Engineer: A tryptophan lies on the face of a sheet in SAV_2156, a putative serine protease inhibitor from Streptomyces avermitilis. That face and the nearby loops are the site for a 64-residue helical minibinder.

The target is: AAHRVTPGNWLYVTVTTGDARSSHISRLLTCDPPHGHAHAARACEELAAADGDITRIPPKRTFCPMIYAPVTADAHGEWNGRHVEYRHAFGNACGLEGETGAVFALSEQASDGPTPGLRS

The starting binder is: SFEEFREEVEVQISFLQEVRDEYSPETFERIVRVILEDFERQAAKKVDEEEAEELLNKFRSAFQ

A model of the two together, with the target as the first chain:
Amino acid sequence: AAHRVTPGNWLYVTVTTGDARSSHISRLLTCDPPHGHAHAARACEELAAADGDITRIPPKRTFCPMIYAPVTADAHGEWNGRHVEYRHAFGNACGLEGETGAVFALSEQASDGPTPGLRS
Amino acid sequence: SFEEFREEVEVQISFLQEVRDEYSPETFERIVRVILEDFERQAAKKVDEEEAEELLNKFRSAFQ
Repeated sequence: AAHRVTPGNWLYVTVTTGDARSSHISRLLTCDPPHGHAHAARACEELAAADGDITRIPPKRTFCPMIYAPVTADAHGEWNGRHVEYRHAFGNACGLEGETGAVFALSEQASDGPTPGLRS
Repeated sequence: SFEEFREEVEVQISFLQEVRDEYSPETFERIVRVILEDFERQAAKKVDEEEAEELLNKFRSAFQ
């Protein structure tokens, strides 16, 4: 067939704290249009530039505090018909943001100010 | 807490209903399956097994 429905780009993203009291924030990120995420537009732009491969998102040049507050980032979804899986543990939320940009920035809308994970 | 889990499930039901027309039925079914599997994993960690199963069935029946 010469015409078909675009497969759709979506990512179910999760940030889990790694302490004994495990907390869990998950969001469905959709990208046509960007929905479901505090920073959906930016996350979708970064993913598009990386062709859906989170490991190809350019790291930010950010100096993170030496605060141990481990987080795990997890993503499952589809990008341009390809299955996406990602899982990586970071020493703190600053490191997560530095390596993955906005994709796992699942804080509430107040992302213009200090994020809760970075202030704590 | 189980109440936080219930709220998350209900929020996801509402959001999925809002975005379902943005995807083919086949893609939407895969999205629902991934989220349901995550909820099933979370439910297995709760001591309130009967209430968790009711909540999962609410999610399943919303999208069949």

How do they meet?

Analyst: All structures and binding effects here are computed from modelled interfaces, not measured. The binder's second helix lays Ile31, Val34 and Ile35 across target Trp10, Tyr12 and Leu28, while its first helix reaches the target loop carrying His35. Each mutant is built on the best design so far, the reference, and compared with it.

Engineer: Do the binder mutations Phe5 to Met, Gln12 to Asn and Arg41 to Glu do anything to binding at all?

Analyst: Not really, the prediction is neutral, so the start remains the reference. Positions 5 and 41 have no steady contact before or after. In the first helix, Gln12 only grazes the sheet, whereas Asn12, in a shifted pose, meets target Pro116 and hydrogen-bonds to the Gly117 backbone, to no net benefit.

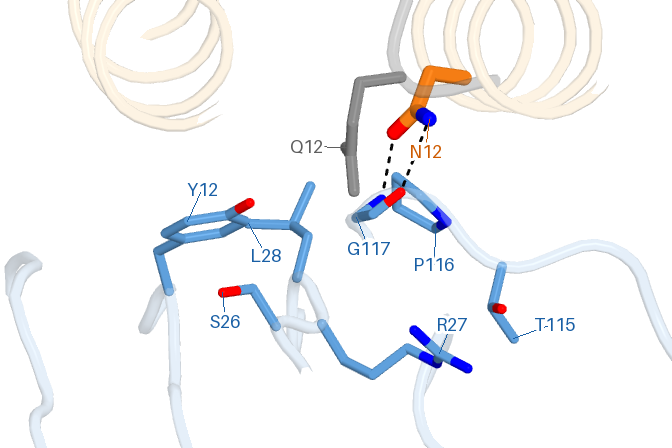
Gln12 to Asn near target Pro116 and Gly117, with the old side chain gray, the new one orange and target residues blue. The close-ups each come from a single predicted structure, whose polar contacts are dashed; the text counts only contacts that most of the models share.

Engineer: Suppose someone swaps in Glu7 to Arg, Gln12 to Leu and Glu22 to Tyr. Is that an upgrade?

Analyst: Yes, a predicted upgrade, and it becomes the reference. Leu12 rests against target Pro116, Gly117 and Leu118. Tyr22 keeps the glutamate's hydrogen bond to target His35 and adds contact with Pro33, while Arg7 finds no partner. Extra nonpolar contact probably helps, though no single mutation can take the credit.

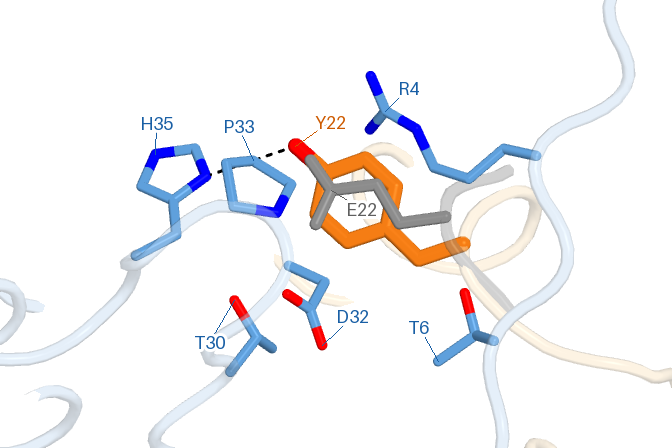
Glu22 to Tyr beside target Pro33 and His35.

Engineer: What happens to affinity with Phe15 to Ile, Gln42 to Thr and Lys46 to His?

Analyst: Predicted affinity falls. Phe15, in the first helix, spans target Leu28, His35, Gly36 and Pro116, but isoleucine reaches only His35. In the second helix, Thr42 loses the glutamine's hydrogen bonds to target His24 and Ser120, and His46 gives up a faint touch on Ser120. The replacements may simply be too short.

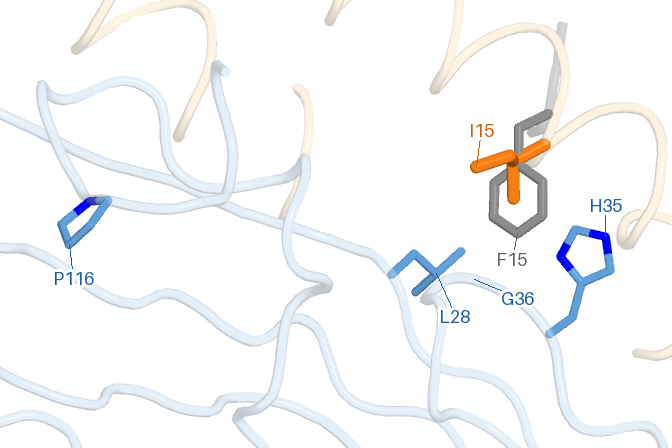
Phe15 to Ile with target Leu28, His35, Gly36 and Pro116.

Engineer: Should a mutant with Val11 to Ile, Tyr23 to Phe and Gln42 to Glu bind worse than the reference?

Analyst: No, it is expected to bind slightly better, and all three carry forward. The pose shifts, taking position 11 from target Pro116 to Arg27. Phe23, in the binder's loop, loses the hydrogen bond to the target's Asn9 backbone but still covers Gly8, Trp10 and Thr30, so the hydroxyl looks dispensable. Glu42 keeps the bond to target His24 and drops the one to Ser120. These contacts leave the small gain unexplained.

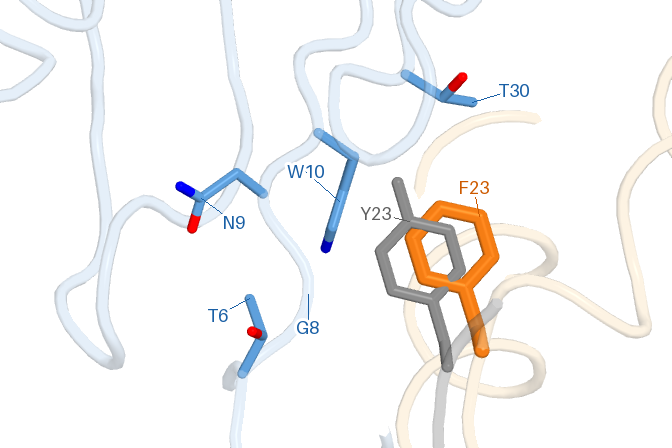
Tyr23 to Phe beside target Gly8, Asn9, Trp10 and Thr30.

Engineer: Give me a call on Arg7 to Glu: keep, cut or indifferent?

Analyst: Indifferent; predicted binding is flat, and Arg7 stays. Neither side chain holds a contact from this first-helix position, which may be why reversing the charge matters so little.

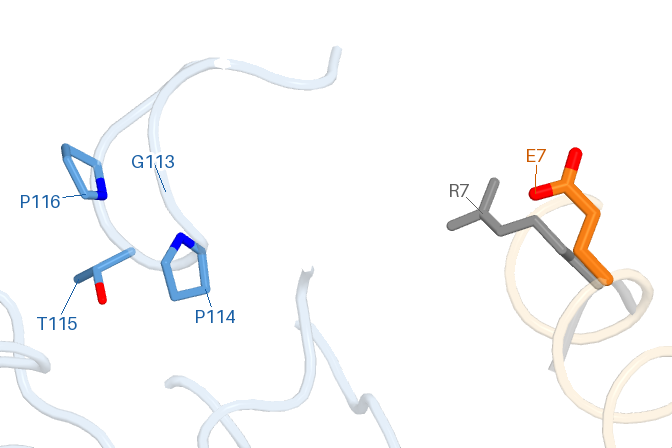
Arg7 to Glu with the target loop from Gly113 to Pro116.

Engineer: Should Arg7 to Tyr count as a gain-of-binding mutation?

Analyst: No, it is computed to be neutral. The arginine has no steady partner and the ring only brushes target Arg27, apparently too little to matter.

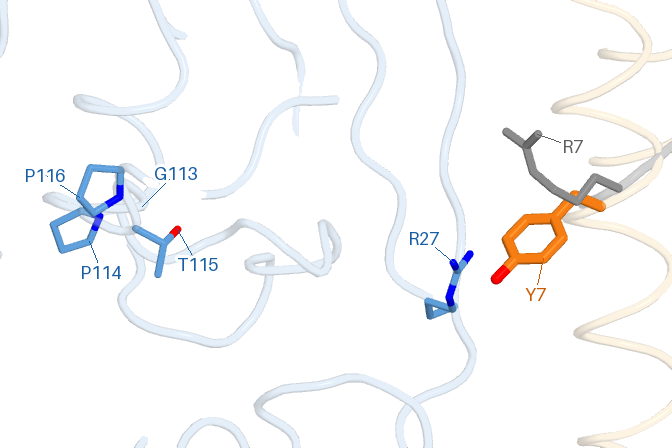
Arg7 to Tyr with target Arg27 and Pro114.

Engineer: Do Glu8 to Val, Val19 to His and Phe23 to Asp affect binding?

Analyst: Yes, they greatly weaken predicted binding, and the binder adopts a different pose. Val8 touches target Thr30 in place of the salt bridge to Arg27, and His19 loses the valine's light contacts. Asp23 leaves the target's Trp10 patch for His83, close to the like charge of Glu85. A small charged group probably suits that patch poorly, though the three effects cannot be separated.

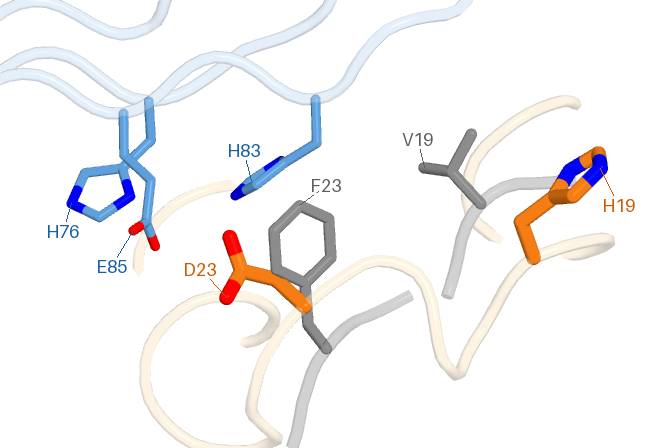
Phe23 to Asp and Val19 to His, with the old binder laid onto the new pose, near target His76, His83 and Glu85.

Engineer: Would Thr27 to Leu, Arg30 to His and Asp38 to Tyr be an upgrade?

Analyst: No, a large predicted downgrade. The mutant cannot be placed reliably, so its contacts are unknown. In the reference's second helix, Thr27 hardly meets the target, Arg30 pairs with target Glu78, and Asp38 hydrogen-bonds to target Tyr12, His24 and Ser26. Disrupting those polar anchors is a plausible cause.

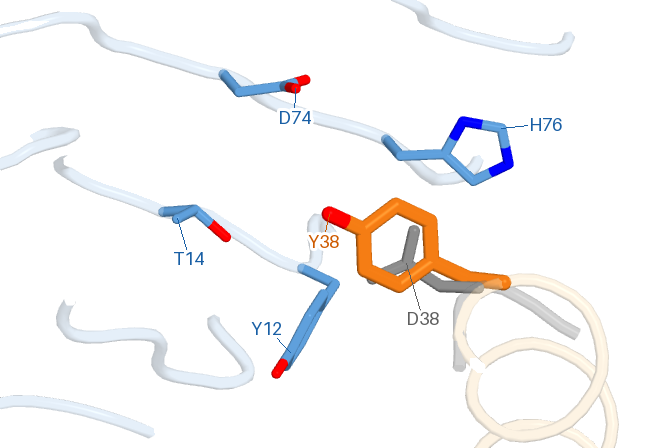
Asp38 to Tyr, with the old binder laid onto the new pose, near target Tyr12 and His76.

Engineer: Where does affinity go with Leu12 to Asn, Glu42 to Arg and Asp48 to Ser?

Analyst: It is predicted to fall. Asn12 replaces light contacts with a hydrogen bond to the target's Ser26 backbone, and loop position 48 stays out of contact. Arg42 still bonds to target His24 and adds Ser26, while binder Asp38 loses its bonds to both. The arginine may be displacing a better partner.

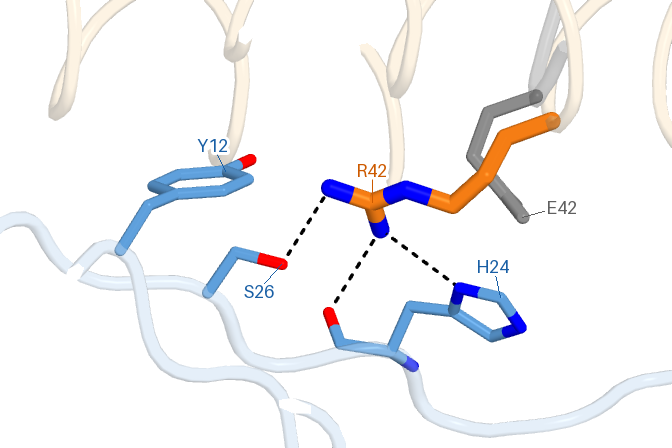
Glu42 to Arg beside target Tyr12, His24 and Ser26.

Engineer: Should Leu12 to Asn, Phe15 to Ala and Ile31 to Met leave binding worse than the reference?

Analyst: No, the prediction is about the same, so the reference stands. Asn12 bonds to the target backbone at Ser26 and Leu28. Ala15 retains target Leu28 but loses Thr30, His35 and Gly36, and Met31 covers target Trp10 and Leu28 as isoleucine does. A flat total can mean either small effects or opposing ones.

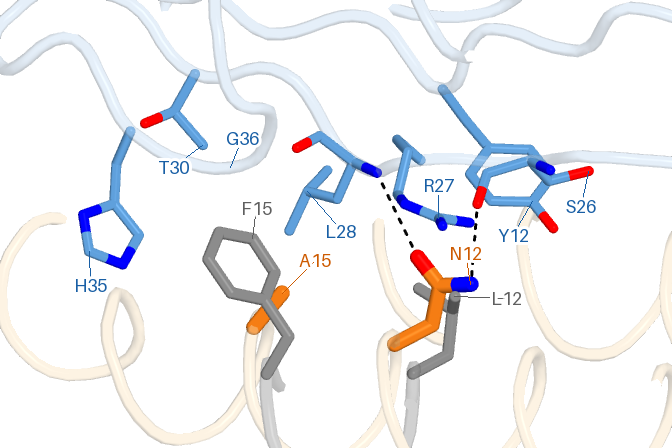
Phe15 to Ala and Leu12 to Asn with target Ser26, Leu28 and His35.

Engineer: Keep, cut or indifferent on Val34 to His?

Analyst: Indifferent; modelled binding is flat, and Val34 stays. Both side chains lie against target Trp10, Tyr12 and His76, so this second-helix position seems to have room for a more polar ring.

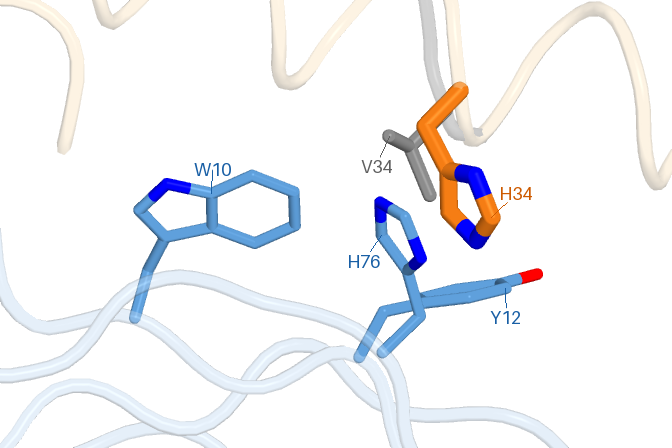
Val34 to His among target Trp10, Tyr12 and His76.

Engineer: Is Ile11 to Trp with Asp38 to Gln and Glu42 to Leu a gain-of-binding mutant?

Analyst: No, it is predicted to lose binding. Position 11 still leans on target Arg27. Gln38 touches target Tyr12 and His76 but makes none of the aspartate's hydrogen bonds, and Leu42 meets target His24 with no way to bond to it. Contact alone seems a poor substitute on this polar patch.

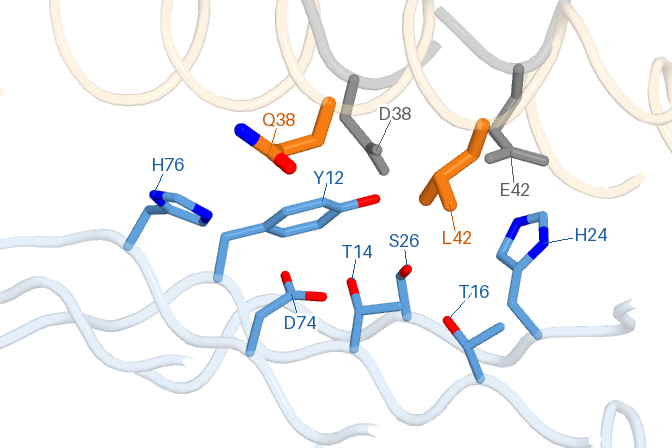
Asp38 to Gln and Glu42 to Leu with target Tyr12, His24, Ser26 and His76.

Engineer: Do Phe15 to His, Glu18 to Val and Ile31 to Val change binding at all?

Analyst: Yes, they weaken it sharply in the prediction. His15 keeps only target Gly36, losing Leu28, Thr30 and His35. Val18 makes firmer contact with target His35, and Val31 keeps the isoleucine's partners with a smaller side chain. Thinner nonpolar cover around target Leu28 may be responsible.

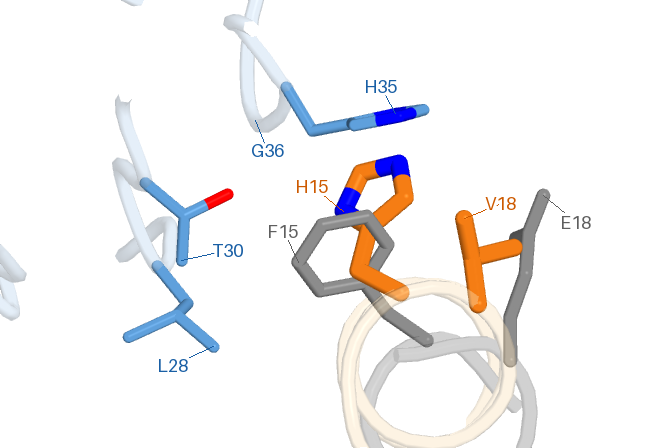
Phe15 to His and Glu18 to Val with target Leu28, Thr30, His35 and Gly36.

Engineer: Suppose Ile31 to Met goes in alone. Is that an upgrade?

Analyst: Yes, a predicted upgrade and the new reference. Its partners remain target Trp10 and Leu28, but the pose shifts, bringing binder Phe5 and Glu8 onto target Leu118 as Glu8 leaves Arg27. The flexible, unbranched methionine may let the helices settle differently. This also suggests that Asn12 and Ala15 together cancel its benefit in the earlier mutant.

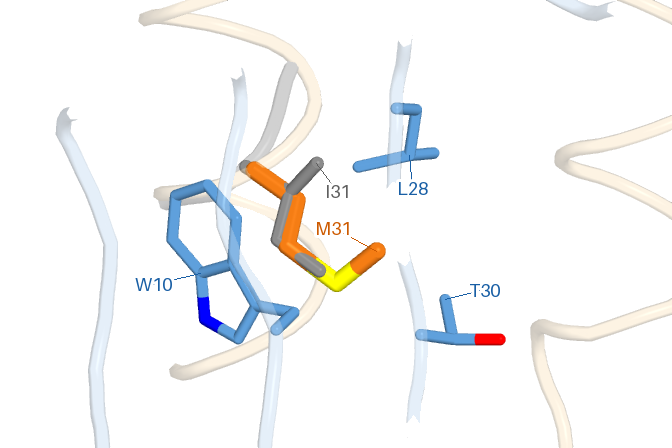
Ile31 to Met beside target Trp10, Leu28 and Thr30.

Engineer: What happens to affinity when Glu49 to Pro is introduced?

Analyst: Computed affinity falls steeply. Neither residue has a steady target contact, so direct interactions do not explain it. Proline restricts the backbone and might disturb the start of the third helix and its neighbours; binder Phe39 and Glu42 do lose contact with target Gly117 and Leu118, respectively.

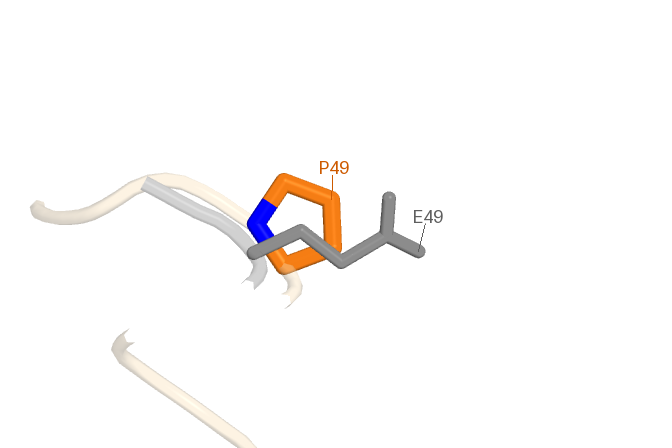
Glu49 to Pro, with no target residue close enough to be drawn.

Engineer: Should a mutant with Leu12 to Asn, Phe15 to Ala and Phe39 to Leu bind worse than the reference?

Analyst: Yes, it is expected to be worse. Leu12 and Phe15 both touch target Pro116, and Phe39, in the second helix, covers target Gly117 and Leu118. All three replacements merely skim the target in a shifted pose, suggesting a lost hold on its C-terminal stretch.

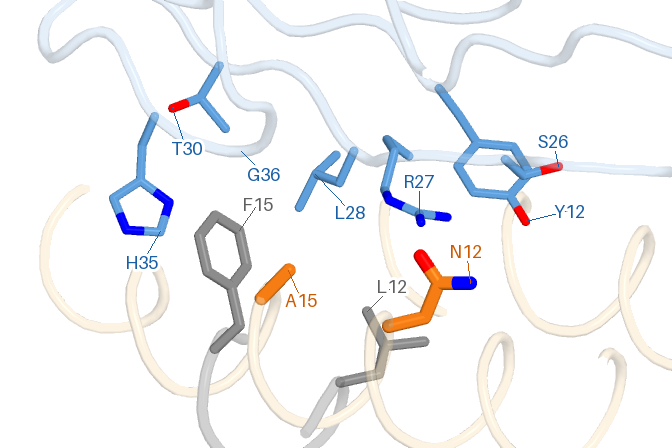
Phe15 to Ala and Leu12 to Asn with target Tyr12, Leu28 and His35.

Engineer: What is your call on Val19 to Gln, Phe23 to Trp and Arg30 to Ser?

Analyst: Cut; predicted binding is far worse. Gln19 loses a faint touch on target His35. Trp23 keeps target Gly8 and Thr30 but exchanges Trp10 for Arg4, and Ser30 reduces the salt bridge with target Glu78 to a hydrogen bond. An oversized ring and the lost charge pair could both contribute.

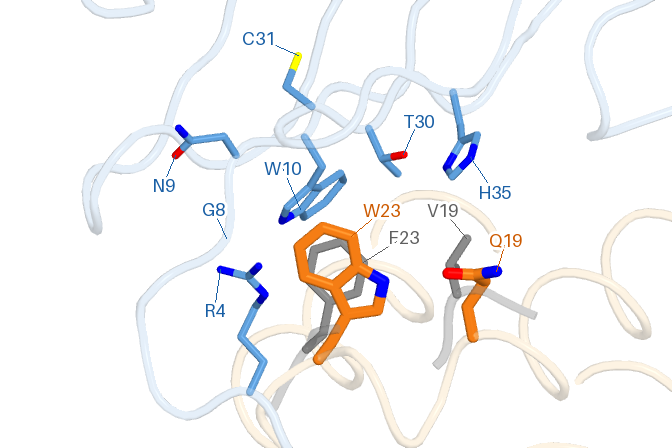
Phe23 to Trp and Val19 to Gln with target Arg4, Trp10, Thr30 and His35.

Engineer: Should Phe15 to Ala alone be considered a gain-of-binding mutation?

Analyst: No, it loses binding in the prediction. The phenyl ring links target Leu28, Thr30, His35, Gly36 and Pro116, whereas alanine scarcely reaches Leu28. The pose shifts, and binder Phe5 and Glu8 leave target Leu118. Here the cost belongs to position 15, probably because its ring bridges the sheet and loops.

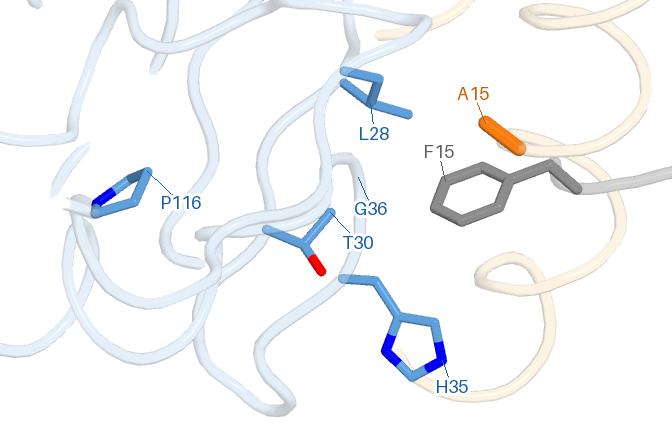
Phe15 to Ala with target Leu28, Thr30, His35, Gly36 and Pro116.

Engineer: Which design comes out best overall?

Analyst: The one carrying Glu7 to Arg, Val11 to Ile, Gln12 to Leu, Glu22 to Tyr, Tyr23 to Phe, Ile31 to Met and Gln42 to Glu. It is predicted to bind far better than the start, with a confidently modelled interface.

Its sequence is: SFEEFRREVEILISFLQEVRDYFSPETFERMVRVILEDFEREAAKKVDEEEAEELLNKFRSAFQ

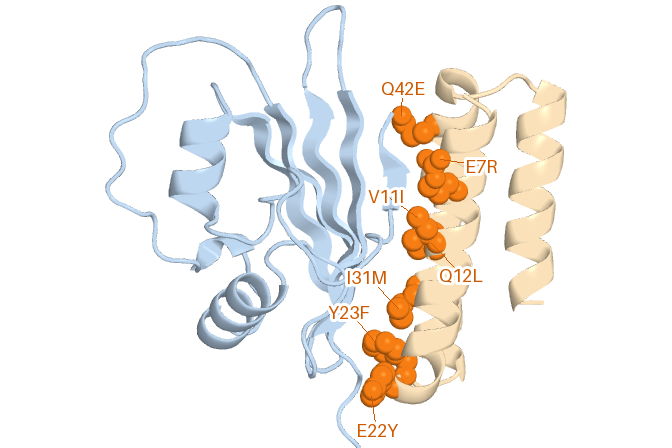
The whole final complex, with the target pale blue, the binder pale orange and side chains that differ from the start as orange spheres.

Engineer: So what does this target want from a binder?

Analyst: The predictions favor nonpolar cover over target Trp10 and Leu28. Single mutations support methionine over isoleucine at binder position 31 and phenylalanine over alanine at 15. Binder Phe23, Val34 and Ile35 complete that cover, with histidine tolerated at 34. Around it, binder Leu12 and Phe39 hold the target's stretch from Pro116 to Leu118, and binder Tyr22 meets target Pro33.

They also favor matched polar partners: binder Asp38 for target Tyr12, His24 and Ser26, glutamate or glutamine at 42 beside it, and binder Arg30 for target Glu78. Those preferences, like the ones at 12, 22, 23 and 39, rest on combined mutations and are less certain. Position 7 accepts every residue tried.

The predictions argue against shrinking Phe15, putting aspartate or tryptophan at 23, breaking the polar contacts at 30 and 38, and placing proline at 49, even though it lies away from the target.